Nanobody edits against holo-[acyl-carrier-protein] synthase

Target, holo-[acyl-carrier-protein] synthase from the PVC group: MIYGIGTDIIEVARIRSMLERHGERARNRLLTEAEQAESEKFSDPAPHIAGRFAAKEAVLKALGTGLIGAMTWHDIEIQTDPHGRPTVTLSGEVAAEAEKRNIARIHLSISHTAEYATAQAVAEISAKTPPHKASGDEPGGTGNSINK

Starting nanobody, numbered sequentially along the chain: QVQLVESGGGVVQTGDSLMLSCTVSGHTFEDYLVGWFRQTPRKQREFVAAIDNIGALLIYGNSVKGRFTVSRDNAKNMVYLRMNSLKPEDTAVYFCAVGPANEGLLMKPGKYKYWGQGTQVTVSS

This is the structural model for those sequences.
Amino acid sequence: MIYGIGTDIIEVARIRSMLERHGERARNRLLTEAEQAESEKFSDPAPHIAGRFAAKEAVLKALGTGLIGAMTWHDIEIQTDPHGRPTVTLSGEVAAEAEKRNIARIHLSISHTAEYATAQAVAEISAKTPPHKASGDEPGGTGNSINK
Amino acid sequence: QVQLVESGGGVVQTGDSLMLSCTVSGHTFEDYLVGWFRQTPRKQREFVAAIDNIGALLIYGNSVKGRFTVSRDNAKNMVYLRMNSLKPEDTAVYFCAVGPANEGLLMKPGKYKYWGQGTQVTVSS
Repeated sequence: MIYGIGTDIIEVARIRSMLERHGERARNRLLTEAEQAESEKFSDPAPHIAGRFAAKEAVLKALGTGLIGAMTWHDIEIQTDPHGRPTVTLSGEVAAEAEKRNIARIHLSISHTAEYATAQAVAEISAKTPPHKASGDEPGGTGNSINK
Repeated sequence: QVQLVESGGGVVQTGDSLMLSCTVSGHTFEDYLVGWFRQTPRKQREFVAAIDNIGALLIYGNSVKGRFTVSRDNAKNMVYLRMNSLKPEDTAVYFCAVGPANEGLLMKPGKYKYWGQGTQVTVSS
């Protein structure tokens, strides 16, 4: 079941201007150490950073919250798995809000051009848990479990 | 039935790294999110990290954020906890557990259905 959807779009030029004016201070505020390390692999990191920031904004919108209270941009980390899919890592107050909402999954898509970066996030909650039922071969908890 | 076996625990020094593994046997590992918890004597189990069934959503507890990394390999039915920059406060029995992927983010131990027996991690100064 969909809890919320978030979309964000950002001008790459705005991010480039911010990086030129504020440099490392801007990167440190917006990005985790891991995200900064990944951005440094690009000769022009502005489109990549714009994508990450759009993704964090989209995630917050999908959760139905802003960056409030003790939340920081470091509470949301965006990385890429070996198959090229974006992953979302939550911590701190953002993780606490996601737990309150029973968020089961966050789907994320990121795209950019030279001029714009955009991201979409879909937050899912469970409608119900399917019943689990052993059929005629039910183990019945008889002694073959090793989880003690 | 789902059975979980942790490995990789041991005694290390402050600042060291260690990788715990959790082998999950039985039916449909890809239907489960996986959580890591830890426990010291006389305390309730503390949430450490969780990863959803497809590896798209990850959660870390505040005390381990930036130092620990959870990952999973669905082809091998394995989950890993890489622990960097270990501190004496990280000394605990570490448990992996699985819960239904569709029940939401499971930072509370009571929502997990199957548990491993735990592996001891001891960090000395």

All structures, and all verdicts on whether an edit strengthens, weakens or maintains binding, are computed rather than measured.

Candidate 1. L105->G, in CDR3, is predicted to boost binding greatly. The leucine rests against target A98 and I103, with a backbone hydrogen bond to I103. Glycine's backbone bonds to target N102 instead, and new backbone bonds join binder N102 to target S126 and binder L106 to target E99. Its flexibility probably lets the loop settle more favorably. This becomes the baseline.

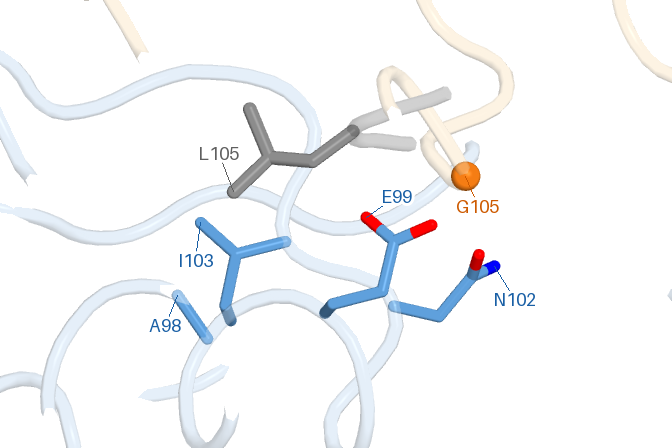
L105->G beside target A98, E99, N102 and I103, with the old side chain gray, the new one orange and target residues blue. Throughout, dashed lines are the polar contacts of just the one model drawn; some don't hold up in repeat predictions, and the text doesn't count them.

Candidate 2. E103->R, also in CDR3, is predicted to diminish binding. The glutamate's backbone hydrogen-bonds to target N102, whereas arginine only grazes target A104 and S126. The charge reversal earns no salt bridge and may suit these surroundings less well. The baseline stands.

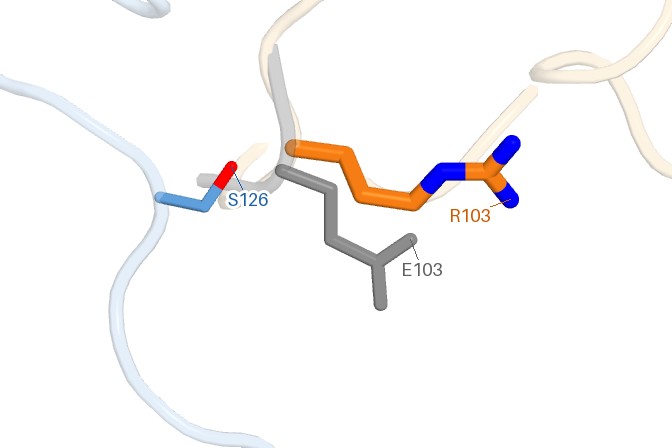
E103->R near target S126.

Candidate 3. With L106->F in CDR3, the nanobody is predicted to bind more tightly. Both residues lie against target A104 and make a backbone bond to target E99. The broader ring may cover the small alanine better, outweighing a lost backbone bond between binder N102 and target S126. The edit is kept.

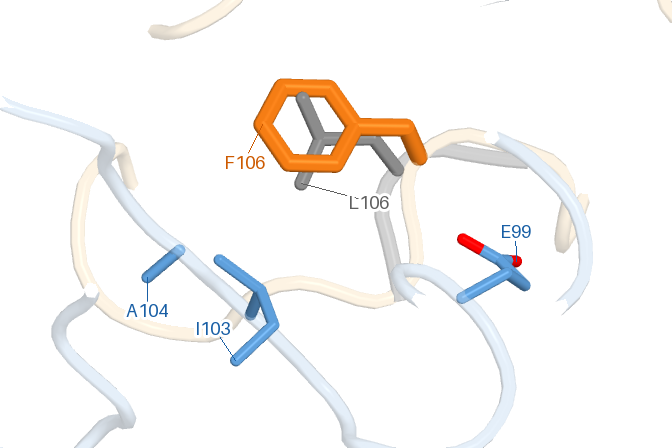
L106->F with target E99, I103 and A104.

Candidate 4. E103->R, now on the baseline carrying F106, is predicted to diminish binding again. Glutamate brushes target N102, A104 and S126, and arginine brushes only A104 and S126. Such faint contacts do not explain the difference. Binder E103 stays.

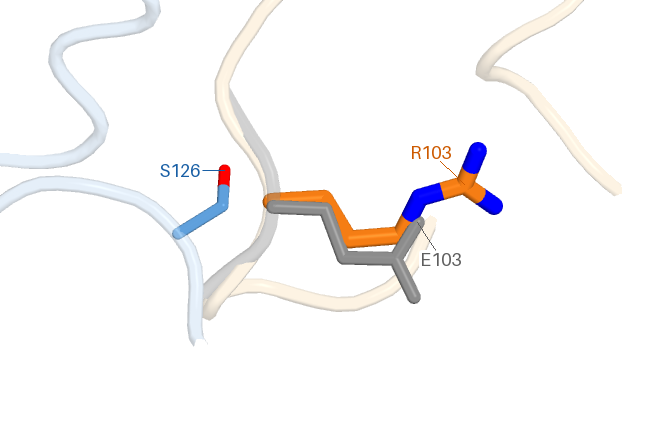
E103->R beside target S126.

Candidate 5. The CDR3 edit M107->Y gives a design predicted to bind far more weakly. Tyrosine retains the backbone bond and packing with target E99 but loses methionine's contact with target A95. A flexible side chain probably follows this helix surface better than a rigid ring. The edit is dropped.

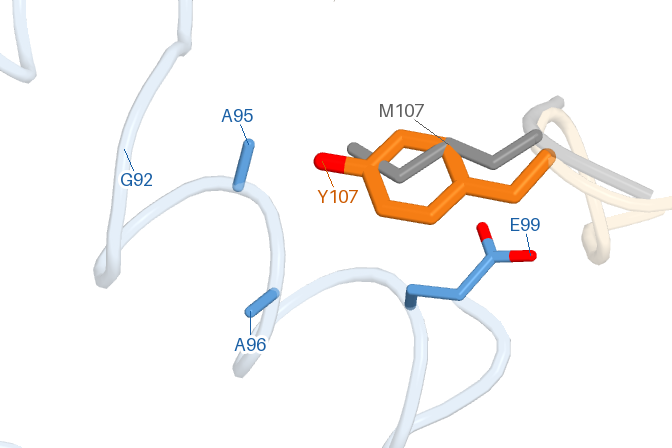
M107->Y with target G92, A95, A96 and E99.

Candidate 6. L58->T, in CDR2, is predicted to diminish binding. Either residue pairs its backbone with target V88 and L90 and leans on target T89, and binder N102 even gains a bond to target S126. The contacts give no clear cause, though the shorter, more polar threonine may cover target T89 less well. Leucine remains.

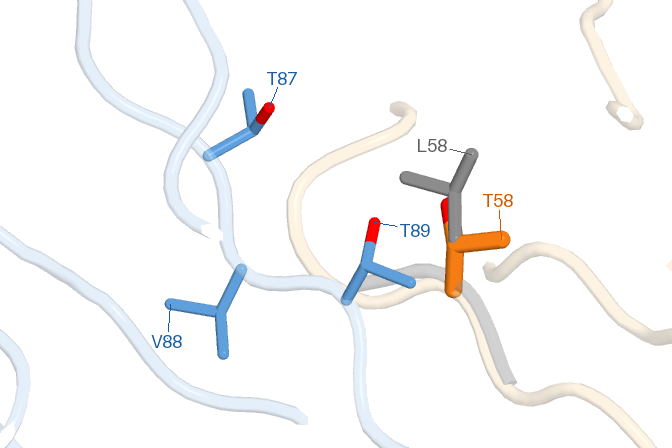
L58->T along target T87, V88 and T89.

Candidate 7. F106->N is predicted to diminish binding sharply. Asparagine keeps the backbone bond to target E99 and adds hydrogen bonds to the backbone of target I103 and A104, but packing against A104 disappears and the nanobody shifts. Nonpolar coverage seems worth more here than added polar bonds. The baseline keeps F106.

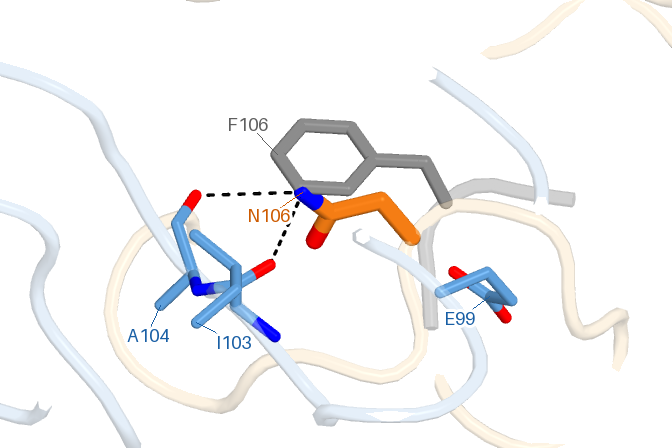
F106->N with target E99, I103 and A104.

Candidate 8. With L57->Q in CDR2, the design is predicted to bind more weakly. Leucine nestles among target V88, L90, R105 and I106. Glutamine trades this for a hydrogen bond to the backbone of target I106, while the backbone of binder I54 bonds to target R85. An amide probably fits this largely hydrophobic patch poorly. The edit is discarded.

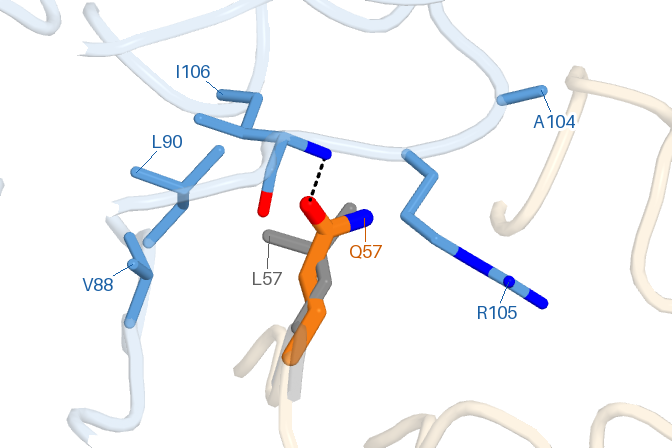
L57->Q among target V88, L90, R105 and I106.

Candidate 9. I54->D, in CDR2, is predicted to boost binding. Isoleucine has no lasting contact, whereas aspartate forms a salt bridge with target R105. Binder I59 also comes against target L90, and binder N102 against target R105. The gain could reflect these contacts or simply the removal of an unused, bulky hydrophobic group. D54 joins the baseline.

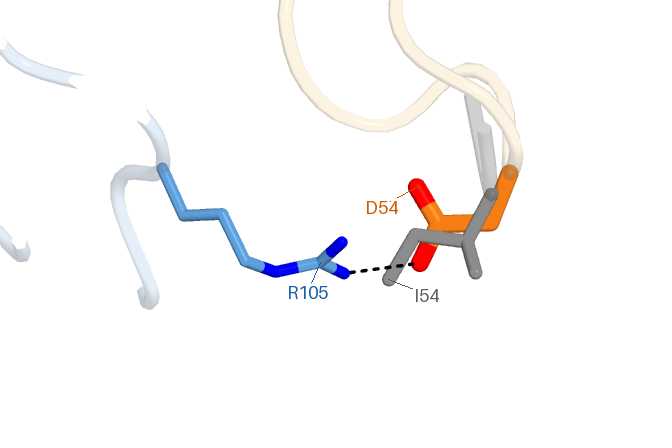
I54->D beside target R105.

Candidate 10. G104->F, in CDR3, is predicted to diminish binding severely. Glycine skims target N102, I103 and A104. With phenylalanine the nanobody cannot be placed reliably, so there are no new contacts to read. The loop may need glycine's small size or backbone freedom. The baseline is unchanged.

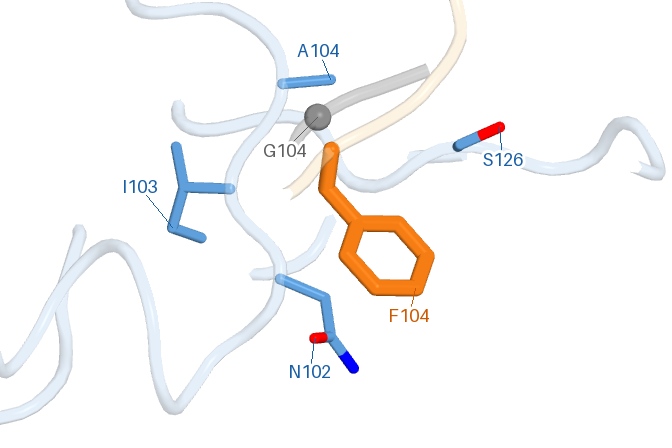
G104->F with target N102, I103, A104 and S126.

Candidate 11. L33->D in CDR1 and A56->T in CDR2 are together predicted to boost binding. Position 33 has no persistent contact before or after, and position 56 keeps its backbone bond to target V88. Elsewhere, binder D52 gains a salt bridge to target R105, binder D54 a backbone bond to target R85, and binder E103 packing against target S126. The packing that binder I59 and N102 gained in candidate 9 is lost. Neither edit can be credited alone, and both carry forward.

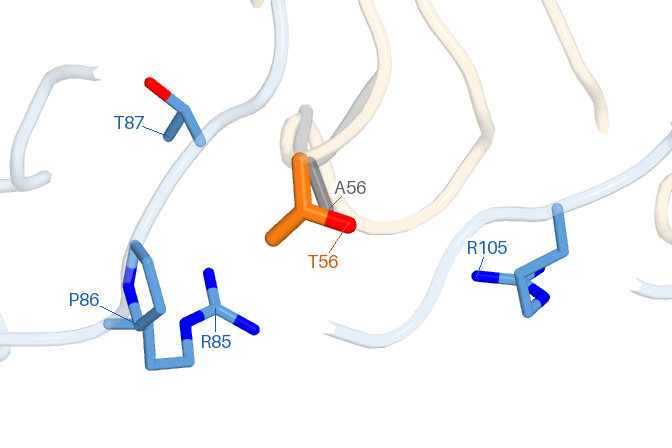
A56->T near target R85, P86, T87 and R105.

Candidate 12. The L57->I design is predicted to bind more weakly. Isoleucine still reaches target L90 and I106 but no longer V88 or R105. Binder T56 gains a bond to the backbone of target I106, while binder D52, E103 and G105 lose their respective links to target R105, S126 and N102. Branching nearer the backbone probably fills the patch less fully. Leucine is retained.

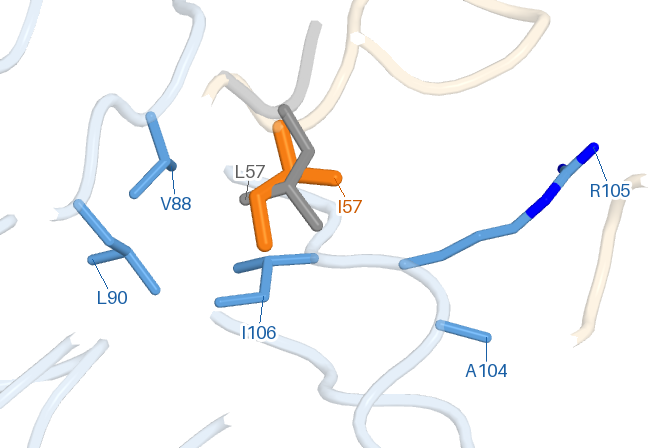
L57->I among target V88, L90, R105 and I106.

Candidate 13. T56->D combined with F106->L is predicted to diminish binding greatly. Aspartate forms salt bridges with target R85 and R105 but approaches the like charge of target D81, while leucine keeps phenylalanine's partners. The nanobody shifts, gaining hydrogen bonds to target H74 and S126 but losing the salt bridges from binder D52 to target R105 and binder K108 to target E99. Repulsion and the reversal of candidate 3 may both contribute. Neither edit is kept.

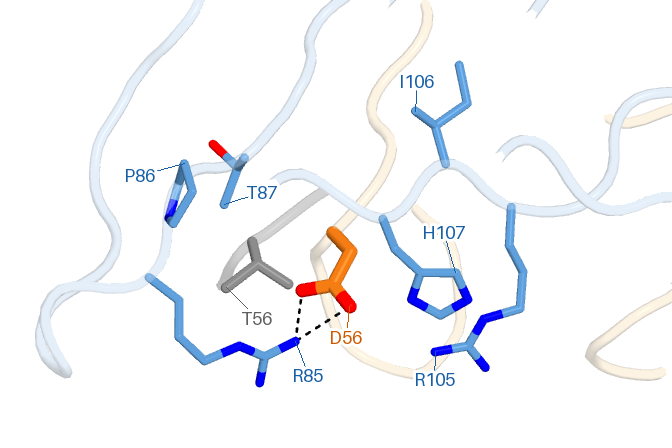
T56->D with target R85, T87, R105 and H107.

Candidate 14. With L57->A, the nanobody is predicted to bind far more weakly. Leucine's packing against target V88, L90, R105 and I106 shrinks to a glancing touch on V88, and binder D52 loses its salt bridge to target R105. A methyl group likely leaves the patch unfilled. The baseline stands.

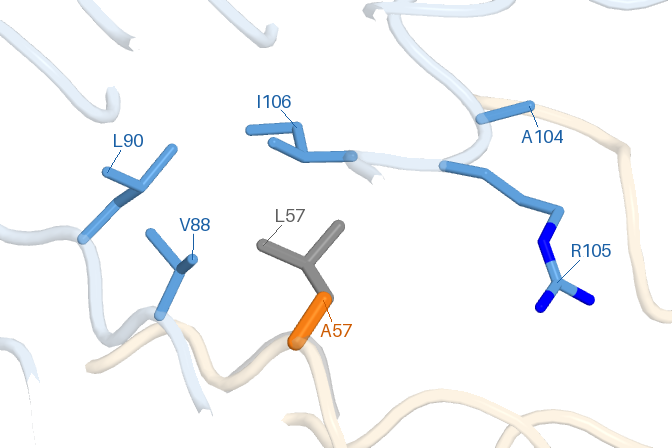
L57->A facing target V88, L90, R105 and I106.

Candidate 15. I59->P, in CDR2, is predicted to diminish binding steeply. Isoleucine makes only light contact with target L90 and A95, and the proline variant has no dependable placement. Proline may distort the strand in which binder L58 and Y60 pair with the target backbone. Isoleucine stays.

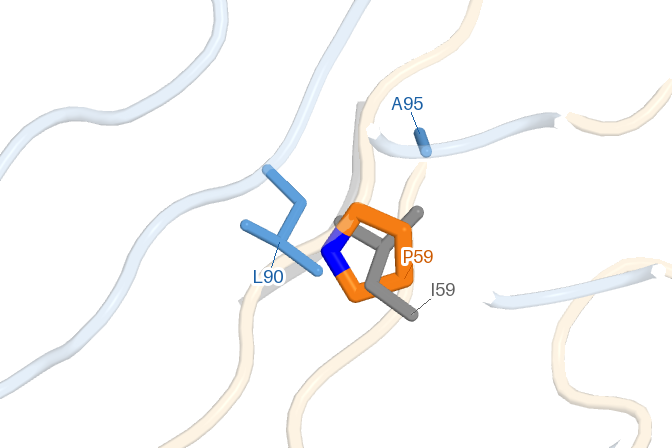
I59->P laid onto the baseline's pose, near target L90 and A95.

Candidate 16. L57->Q with E103->Y yields a design predicted to bind much more weakly. In the baseline, leucine fills the patch around target V88 and I106, and glutamate rests on target S126. The variant gives no trustworthy complex to compare. L57->Q was unfavorable alone in candidate 8, but tyrosine's share is unknown. Both edits are dropped.

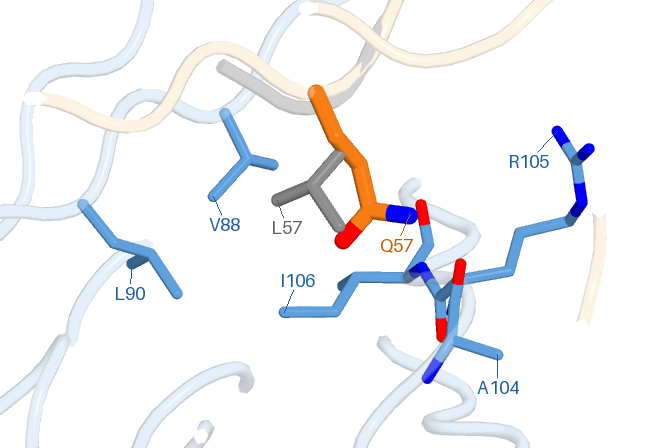
L57->Q laid onto the baseline's pose, among target V88, L90, R105 and I106.

Candidate 17. D54->A is predicted to leave binding about the same. Alanine keeps the backbone bond to target R85 and loses the salt bridge to target R105, while binder T56 gains packing against target R85. That bridge appears dispensable here, so candidate 9 may owe more to removing isoleucine than to adding charge. The baseline keeps D54.

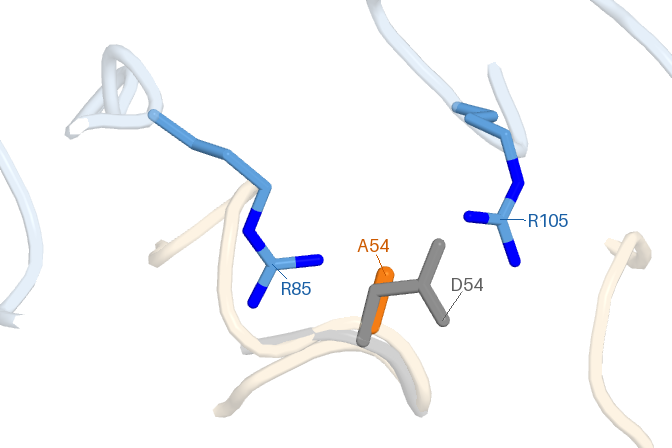
D54->A beside target R85 and R105.

Candidate 18. The L57->F design is predicted to bind about as tightly as the baseline. The ring keeps all of leucine's partners and adds target I103 and A104. Binder T56 also meets target T87, and binder K65 meets target H74. The patch seems to accept a larger hydrophobic group without rewarding it. Leucine stays.

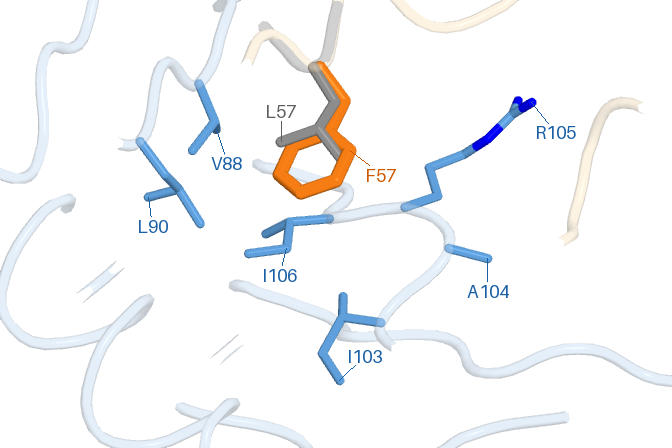
L57->F among target V88, L90, I103, A104, R105 and I106.

The best design is candidate 11, which carries L33->D, I54->D, A56->T, L105->G and L106->F. It is predicted to bind far more tightly than the starting nanobody, and its interface is modelled with confidence.

Final sequence: QVQLVESGGGVVQTGDSLMLSCTVSGHTFEDYDVGWFRQTPRKQREFVAAIDNDGTLLIYGNSVKGRFTVSRDNAKNMVYLRMNSLKPEDTAVYFCAVGPANEGGFMKPGKYKYWGQGTQVTVSS

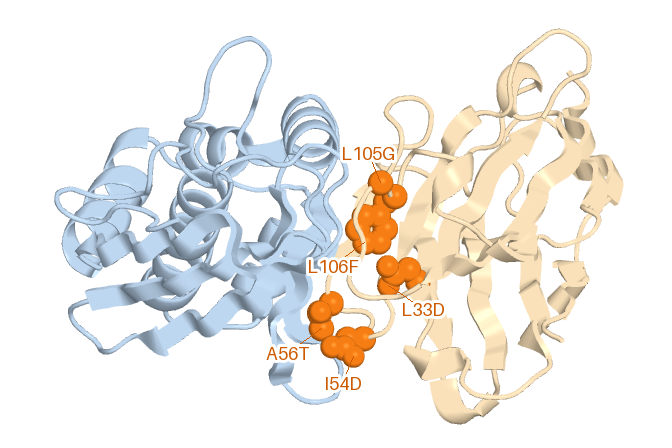
The whole final complex, with the target pale blue, the binder pale orange and side chains that differ from the start as orange spheres.

Against this target, the predictions favor a binder strand whose positions 56, 58 and 60 pair with the backbone of target V88 and L90. Binder position 57 needs a large hydrophobic side chain spanning target V88, L90, R105 and I106: leucine or phenylalanine serves, while isoleucine, glutamine and especially alanine fall short. Leucine is preferred to threonine at binder position 58. Binder D52, N53, D54 and N102 gather around target R105, though alanine does about as well at 54. From the framework, binder N62 holds target G92, and binder K65 holds target D75 and S91.

In CDR3, the predictions favor glycines at 104 and 105, phenylalanine at 106 over target A104, and methionine at 107 along target A95 and E99, with binder K108 pairing with that glutamate. They argue against proline at binder position 59, arginine at 103, asparagine at 106, the aromatic residues tried at 104 and 107, and T56->D combined with F106->L. Added hydrogen bonds do not appear to make up for lost hydrophobic packing at binder position 57 or 106.